Ranked nanobody variants against an XRE family transcriptional regulator

The target was an XRE family transcriptional regulator with this sequence: MAKRLPPIHPGEILREEFLVPFKLTPYAVAAALNVPRTRIERIAREEKPVTADTALRLGKFFKTGAAFWMNIQARFDLETAEDVLAPQIKKITSYEAV

The starting nanobody, numbered sequentially rather than by an antibody scheme, was: EVQLVESGGGLVQPGGSLTLSCAASGFTVSGNYMAWYRQAPGKKRELVAGIYSPDATRYMDSVKGRFTISRDNAKNSVYLQMNSLRAEDTAVYYCATILVTETYSARVWGQGTLVTVSS

The predicted pose of the binder on its target:
Amino acid sequence: MAKRLPPIHPGEILREEFLVPFKLTPYAVAAALNVPRTRIERIAREEKPVTADTALRLGKFFKTGAAFWMNIQARFDLETAEDVLAPQIKKITSYEAV
Amino acid sequence: EVQLVESGGGLVQPGGSLTLSCAASGFTVSGNYMAWYRQAPGKKRELVAGIYSPDATRYMDSVKGRFTISRDNAKNSVYLQMNSLRAEDTAVYYCATILVTETYSARVWGQGTLVTVSS
């Protein structure tokens, strides 16, 4: 079977679409968002997820809206979990309403 | 099938203008991040412009004031208006998106359209 493509972490999008092209550092973005520098740095390194709090701030600052970030994060979380949890999920019987 | 198809490239003299078009199929451009990239010979592909909504556009510094990204939701298309063209704008221009569906996420690219700026 063909392997599923790796999911896109929101940190890749932050780096490649916003930081690099516009010559913004994680430090400068964190200052503009009024958050600790490490929050933005770790997201950009793909070490931490985008939370709703961060998504709202990024969405306002970059004019993307918060949902842009949250949708990418949600897809990432589901895909990274699916292979690990597949055996457990297969054991769950779907509910059938009568 | 998801597809992006660019058109409008060609040969143009310095100081001239050109409009690139990107027709999307398999998804709607409304509500999605759309962008133009370019790649000159021997150089890395670089972001040129991005659009998230009519009021939310971004441009690299070297094209700011000369290029305008826009979209037409009725035609499911994105455009790049390029004015005051310079030799250094010569590149293959690509339309791109970051598509997030119920089952996957992916960066999607068009095949590119060549813009040549020369005398």
């Amino acid at each position: 079977m063909a392997k599923r493509l790796p999911p896109i972490h929101p940190g890749e999008i932050l780096r490649e679409e916003f930081l690099v092209p516009f010559k913004l550092t994680p430090y400068a973005v964190a200052a503009a968002l009024n958050v600790p520098r490490t929050r933005i740095e770790r997201i950009a390194r793909e070490e931490k997820p985008v939370t709703a709090d961060t998504a709202l701030r990024l969405g306002k600052f970059f004019k993307t809206g918060a949902a842009f970030w949250m949708n990418i994060q949600a897809r990432f979380d589901l895909e990274t979990a699916e292979d690990v949890l597949a055996p457990q999920i297969k054991k769950i019987t779907s509910y059938e309403a009568v | 099938e998801v597809q992006l198809v660019e058109s409008g490239g060609g040969l143009v003299q310095p100081g001239g203008s050109l409009t690139l078009s990107c027709a999307a199929s398999g998804f709607t451009v409304s509500g999605n991040y759309m962008a133009w990239y370019r790649q000159a010979p021997g150089k890395k592909r670089e972001l040129v412009a991005g659009i998230y909504s009519p009021d939310a556009t971004r441009y690299m510094d070297s094209v700011k004031g000369r290029f305008t990204i826009s979209r037409d939701n009725a035609k499911n298309s994105v455009y790049l208006q390029m004015n005051s063209l310079r030799a250094e704008d010569t590149a293959v221009y690509y339309c791109a998106t970051i598509l997030v569906t119920e089952t996957y996420s992916a960066r999607v690219w068009g095949q590119g359209t060549l813009v040549t700026v020369s005398s």

All structures and binding outcomes were computed predictions, not measurements.

The first variant carried p.Arg58Glu in CDR2. The arginine had rested against target Phe22 and Phe62 and hydrogen-bonded to the Phe62 backbone, close to the like-charged Lys63. Per the model, the edit probably lowered affinity, and the start remained the working design. The variant could not be placed reliably. Losing the arginine's contacts may have outweighed any relief of charge repulsion.

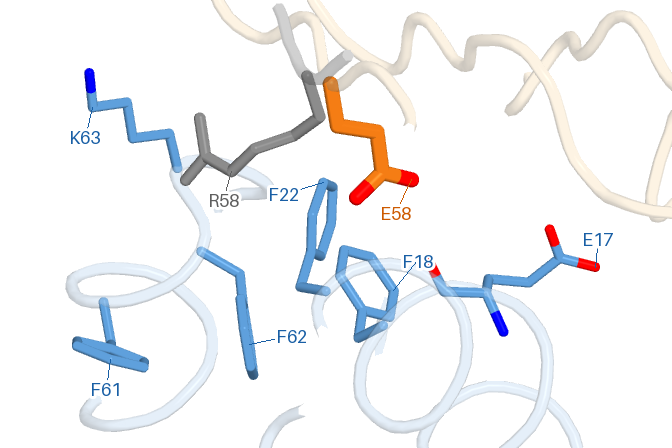
Binder edit p.Arg58Glu, with the old side chain gray, the new one orange, and target residues including Phe22, Phe62 and Lys63 blue. Throughout, dashed lines are the polar contacts of just the one model drawn; the text goes by what most predictions agree on, which may be fewer bonds.

In CDR1, p.Tyr33Asp replaced a tyrosine that lay against target Glu17 and Phe68 and hydrogen-bonded to Glu17. The modelled complex seemed more loosely bound. Its geometry was uncertain, but aspartate plausibly gave up aromatic packing while bringing a negative charge near Glu17.

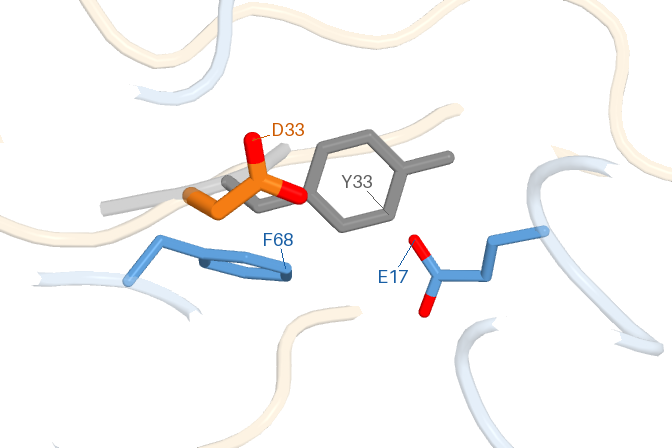
Binder edit p.Tyr33Asp beside target Glu17 and Phe68.

The next variant combined p.Pro54Asn in CDR2 with p.Arg107Tyr in CDR3. The proline had no consistent partner, while the arginine formed salt bridges with target Glu12 and Glu17. This variant was predicted to bind far more tightly and became the working design. Asn54 hydrogen-bonded to the target's Lys63 backbone, and Tyr107 packed against target Ile8, Ile13 and Glu17, hydrogen-bonding to the last. Among other shifts, binder Arg58 reached Glu17 as binder Tyr33 lost its hydrogen bond there. Tyrosine may have suited this partly hydrophobic, partly acidic patch, but the gain belonged to the pair.

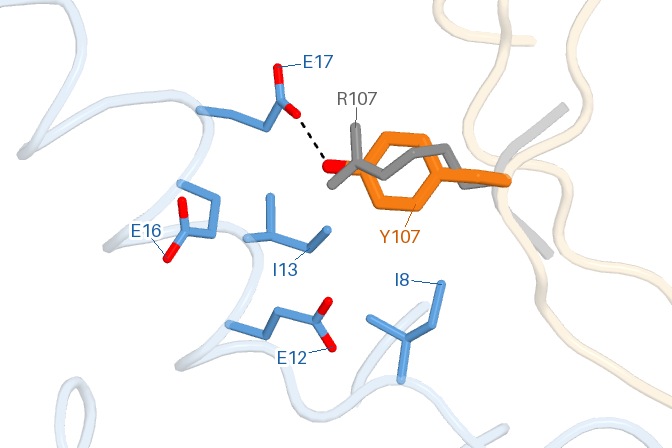
Binder edit p.Arg107Tyr among target Ile8, Glu12, Ile13 and Glu17.

The edit p.Asn54Thr exchanged the asparagine bonded to the target's Lys63 backbone. In predicted binding, it left the nanobody roughly on par with the working design, and asparagine stayed. Threonine made the same bond, suggesting that either small polar residue could serve, although the backbone of binder Ser105 lost its bond to target Glu79.

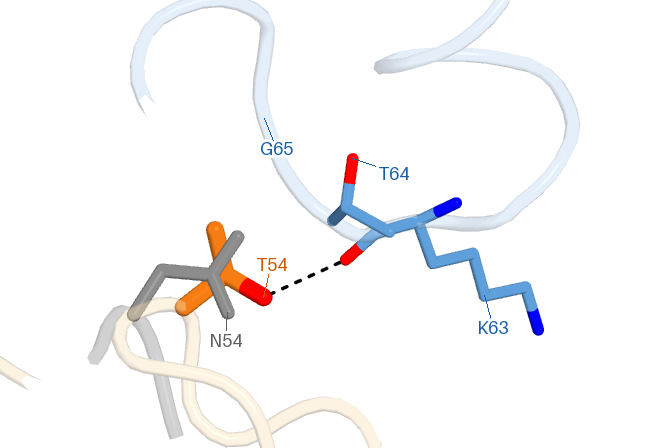
Binder edit p.Asn54Thr beside target Lys63, Thr64 and Gly65.

In CDR3, p.Thr103Tyr enlarged a residue that only grazed target Arg75 and Glu79. Against the working design, it kept computed affinity near baseline and was not adopted. The ring remained just as peripheral, apparently finding no new surface to cover.

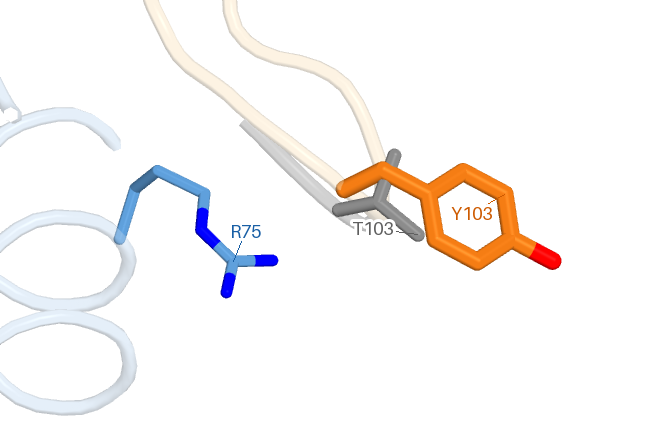
Binder edit p.Thr103Tyr near target Arg75.

Next along the loop, p.Tyr104Glu replaced another residue in glancing contact with target Arg75 and Glu79. The model indicated that it probably lowered affinity, so tyrosine stayed. Glutamate made equally little contact, leaving the loss unexplained, though repulsion from Glu79 was possible.

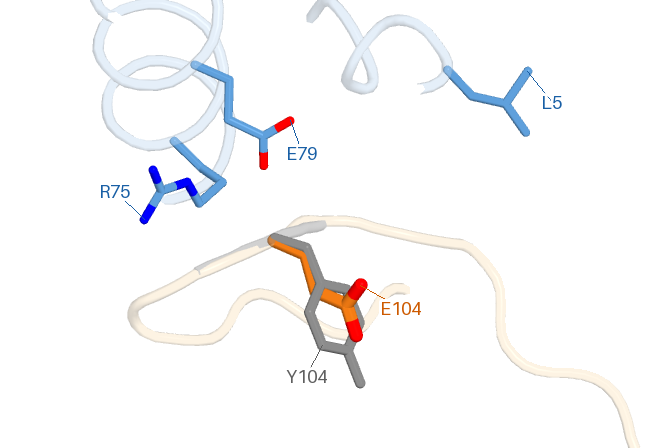
Binder edit p.Tyr104Glu near target Leu5, Arg75 and Glu79.

In CDR2, p.Asp55Gly removed a side chain with no consistent target contact. With this edit, the predicted complex seemed more tightly bound, and it was carried forward. Glycine had no partner either, but contact with target Lys63 passed from binder Ala56 to Tyr52. Greater backbone freedom or the removal of a charge may have let the loop settle differently.

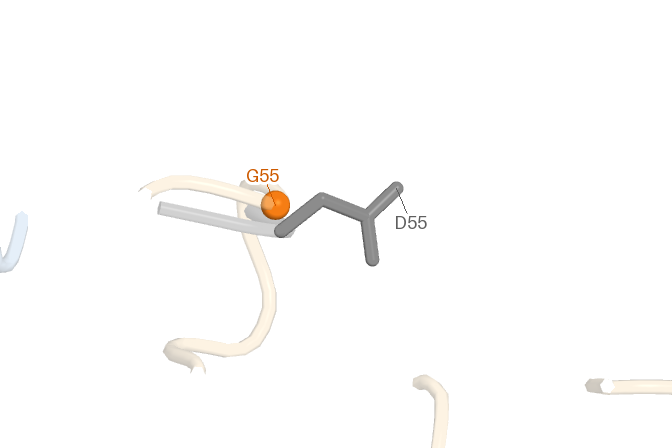
Binder edit p.Asp55Gly, with no target residue close enough to draw.

Another variant paired p.Tyr33Arg with p.Val100Asp. The tyrosine had touched target Phe68, and the CDR3 valine had touched target Ile72 and Arg75. The variant was expected to bind far less tightly than the working design and had no dependable docked structure. Charges probably suited these nonpolar contacts poorly, though the two effects could not be separated.

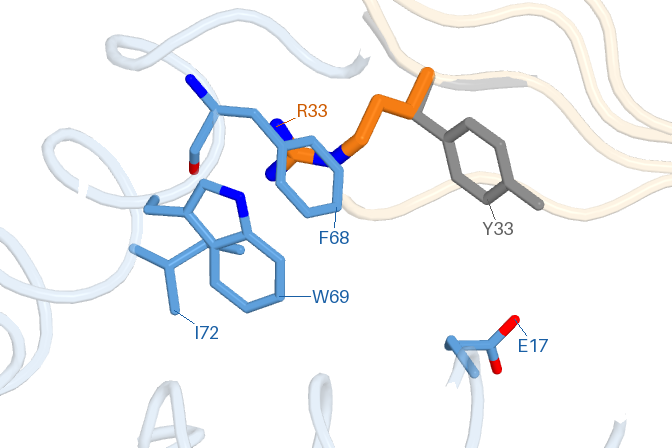
Binder edit p.Tyr33Arg, overlaid on the working design's pose, near target Glu17, Phe68 and Ile72.

The edit p.Glu102Asp shortened a CDR3 residue whose backbone hydrogen-bonded to target Arg75. In modelled binding, the result was about level with the working design, which kept glutamate. The bond persisted, presumably because it did not depend on side-chain length.

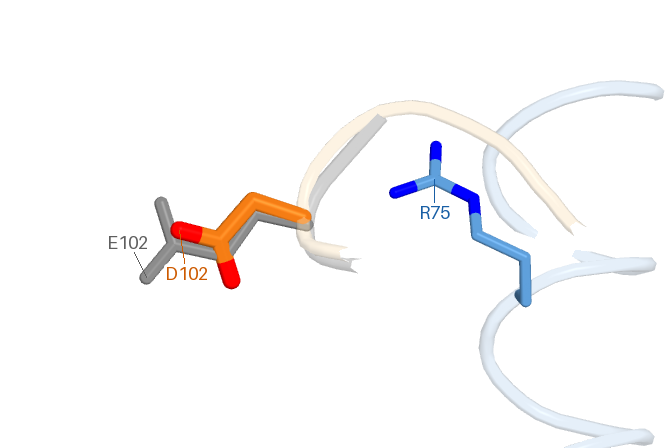
Binder edit p.Glu102Asp beside target Arg75.

The edits p.Arg58His and p.Ser105Gly came together. By then the arginine lay against target Glu17, Phe18 and Phe22, forming a salt bridge with Glu17 and a hydrogen bond to its backbone. The CDR3 serine bonded to the target's Ile8 backbone and touched Arg75. Relative to the working design, the pair sharply lowered predicted affinity. No clear binding mode emerged. Histidine probably lacked arginine's reach and charge, and glycine offered no side chain, but neither edit was tested alone.

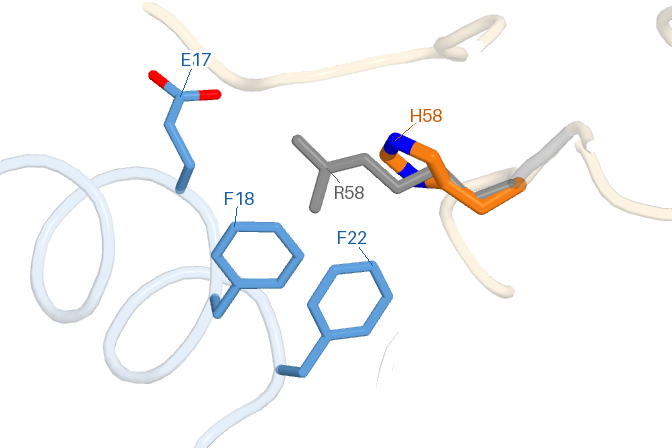
Binder edit p.Arg58His, overlaid on the working design's pose, near target Glu17, Phe18 and Phe22.

A single edit, p.Ser105Ile, replaced that same serine between target Ile8 and Arg75. Per the model, it probably reduced affinity, and serine stayed. Isoleucine touched target Ile8, Ile72 and Arg75, and its backbone bonded to Glu79. However, the hydrogen bond to Ile8 disappeared, and binder Val100 shifted from target Ile72 to Asn71. The added packing apparently did not repay those changes.

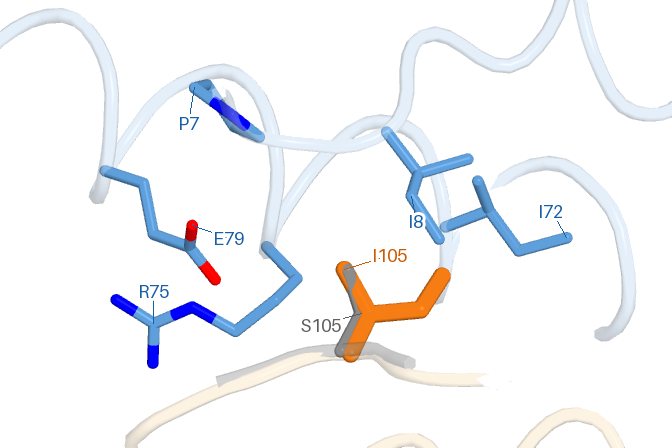
Binder edit p.Ser105Ile among target Ile8, Ile72, Arg75 and Glu79.

The next variant joined p.Tyr52Arg to p.Ser105Arg. The CDR2 tyrosine had nestled against target Phe18, Lys63, Thr64 and Phe68, while the serine met Ile8 and Arg75. With both edits, the modelled complex seemed much more loosely bound, and they were dropped. Its arrangement was unresolved. Lost aromatic packing or new positive charges near target Lys63 and Arg75 could have contributed.

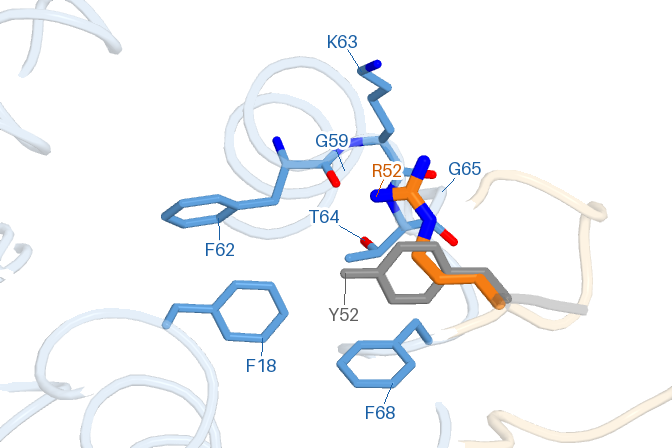
Binder edit p.Tyr52Arg, overlaid on the working design's pose, near target Phe18, Lys63, Thr64 and Phe68.

The edit p.Asn54Ala removed the amide that bonded to the target's Lys63 backbone. This variant was predicted to bind less tightly than the working design. Alanine found no lasting contact, and binder Tyr52 lost touch with target Phe68. Together with the threonine result, this suggested that the hydrogen bond was useful.

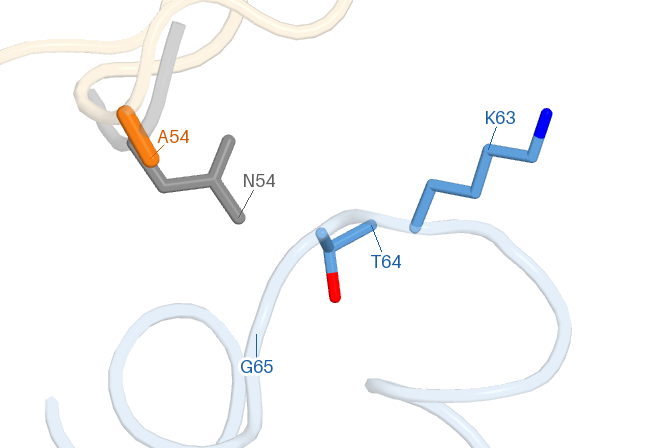
Binder edit p.Asn54Ala beside target Lys63, Thr64 and Gly65.

The edit p.Tyr52Phe took the hydroxyl off the ring lying against target Phe18, Lys63, Thr64 and Phe68. In predicted binding, it made the nanobody superior to the working design, and it was adopted. Phenylalanine kept those contacts except Lys63, which returned to binder Ala56. The largely aromatic surroundings probably favored a ring without a polar tip.

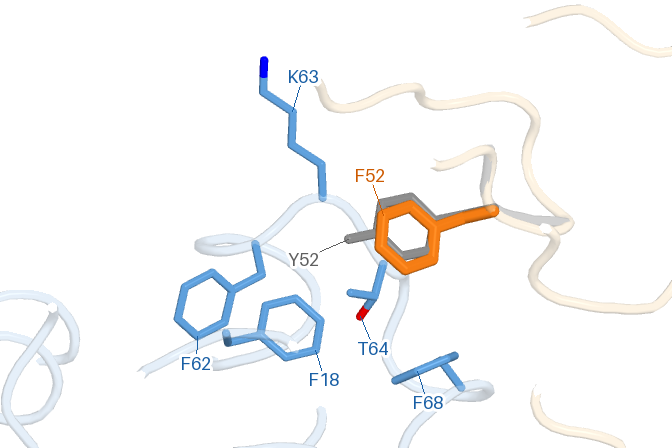
Binder edit p.Tyr52Phe among target Phe18, Thr64 and Phe68.

Next, p.Arg58Asn accompanied p.Ile98Val. The arginine had engaged target Glu17, Phe18 and Phe22, and the CDR3 isoleucine had touched Ile13. With the working design as baseline, computed affinity fell steeply. Val98 still reached target Ile13, but Asn58 kept only Phe22, and binder Tyr107 also let go of target Glu17. Disruption around Glu17 was a likely cause, although a cost from valine could not be excluded.

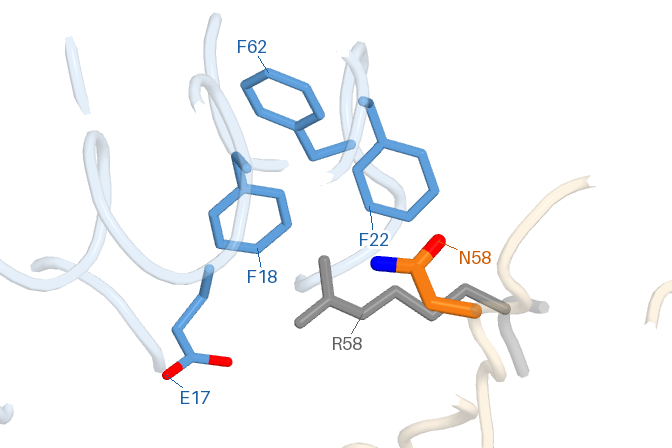
Binder edit p.Arg58Asn near target Glu17, Phe18 and Phe22.

The pair p.Asn54Pro and p.Ile98Leu changed the residues meeting the target's Lys63 backbone and Ile13, respectively. According to the model, it probably lowered affinity greatly, and neither edit was kept. Proline touched target Thr64 without the hydrogen bond, while leucine reached Ile13 and Ile72. Binder Val100 lost target Ile72, and binder Ser105 lost its bond to target Ile8, so both loops may have suffered.

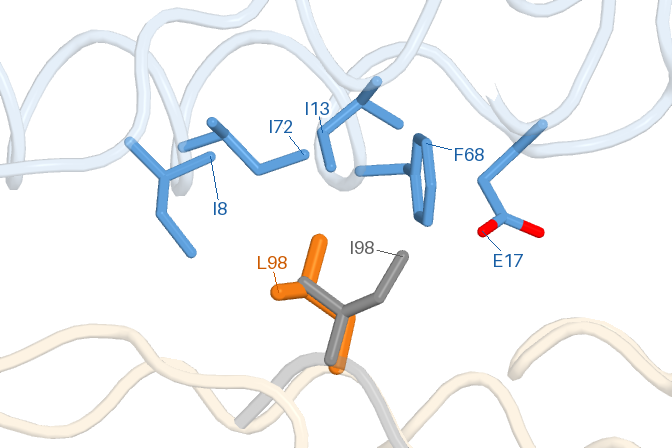
Binder edit p.Ile98Leu among target Ile8, Ile13 and Ile72.

Another pair, p.Asn54His and p.Val100Gln, replaced the asparagine bonded to target Lys63 and the valine against target Ile72 and Arg75. The predicted complex seemed far more loosely bound, and the pair was set aside. Histidine preserved the bond and added target Thr64, whereas glutamine retained only Arg75. Lost hydrophobic contact with Ile72 was a plausible reason, though histidine's bulk might also have mattered.

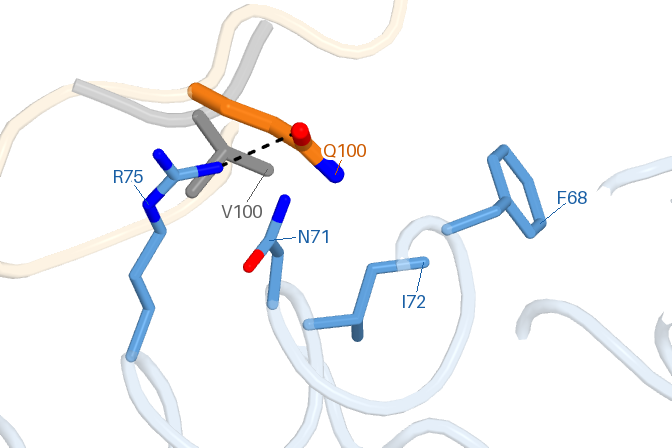
Binder edit p.Val100Gln near target Asn71, Ile72 and Arg75.

The edit p.Arg58Phe put a ring where arginine had spanned target Glu17, Phe18 and Phe22. The variant was expected to bind less tightly than the working design. Phenylalanine touched only Phe22, which binder Leu47 gave up for target Pro21. Binder Tyr33 regained its bond to Glu17, but that and the ring apparently could not replace arginine's charge and reach.

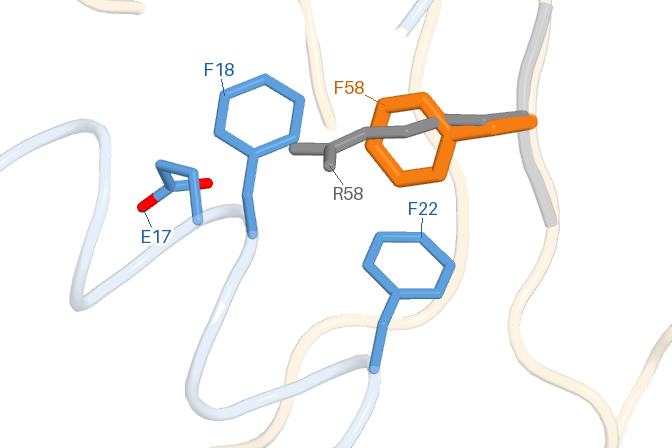
Binder edit p.Arg58Phe near target Glu17, Phe18 and Phe22.

The best design overall carried p.Tyr52Phe, p.Pro54Asn, p.Asp55Gly and p.Arg107Tyr. It had a confidently modelled interface and was predicted to bind far better than the start. Its sequence was: EVQLVESGGGLVQPGGSLTLSCAASGFTVSGNYMAWYRQAPGKKRELVAGIFSNGATRYMDSVKGRFTISRDNAKNSVYLQMNSLRAEDTAVYYCATILVTETYSAYVWGQGTLVTVSS

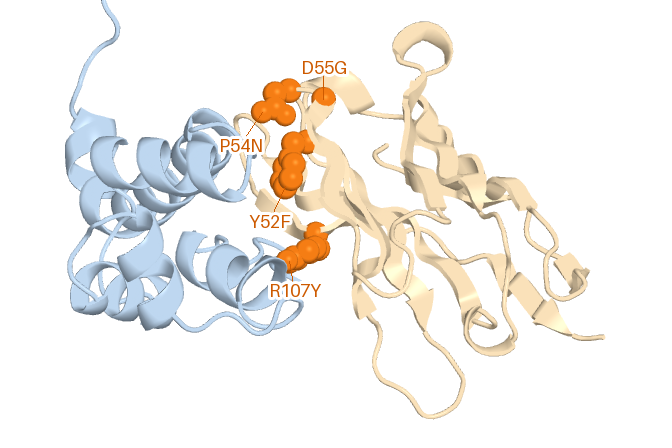
The whole final complex, with the target pale blue, the binder pale orange and the side chains that differ from the start as orange spheres.

Overall, the predictions favored a binder that surrounded target Glu17 with polar partners while covering the nearby hydrophobic surface. Binder Arg58 did both, and every variant replacing it fared worse. Binder Tyr107 also did both, though it was never tested alone. In the framework, Tyr37 bonded to target Glu17, while Leu47 and Met60 covered target Phe22. The favored binder also had tyrosine at 33 and phenylalanine at 52 against target Phe68, a small hydrogen-bonding residue at 54, glycine at 55, and serine at 105 for the target's Ile8 backbone. Paired edits suggested keeping binder Ile98 and Val100 against target Ile13 and Ile72. Binder positions 102 and 103 tolerated the edits tried. The predictions argued against charged or polar replacements at the hydrophobic contacts, glutamate at 104, and bulk at 105.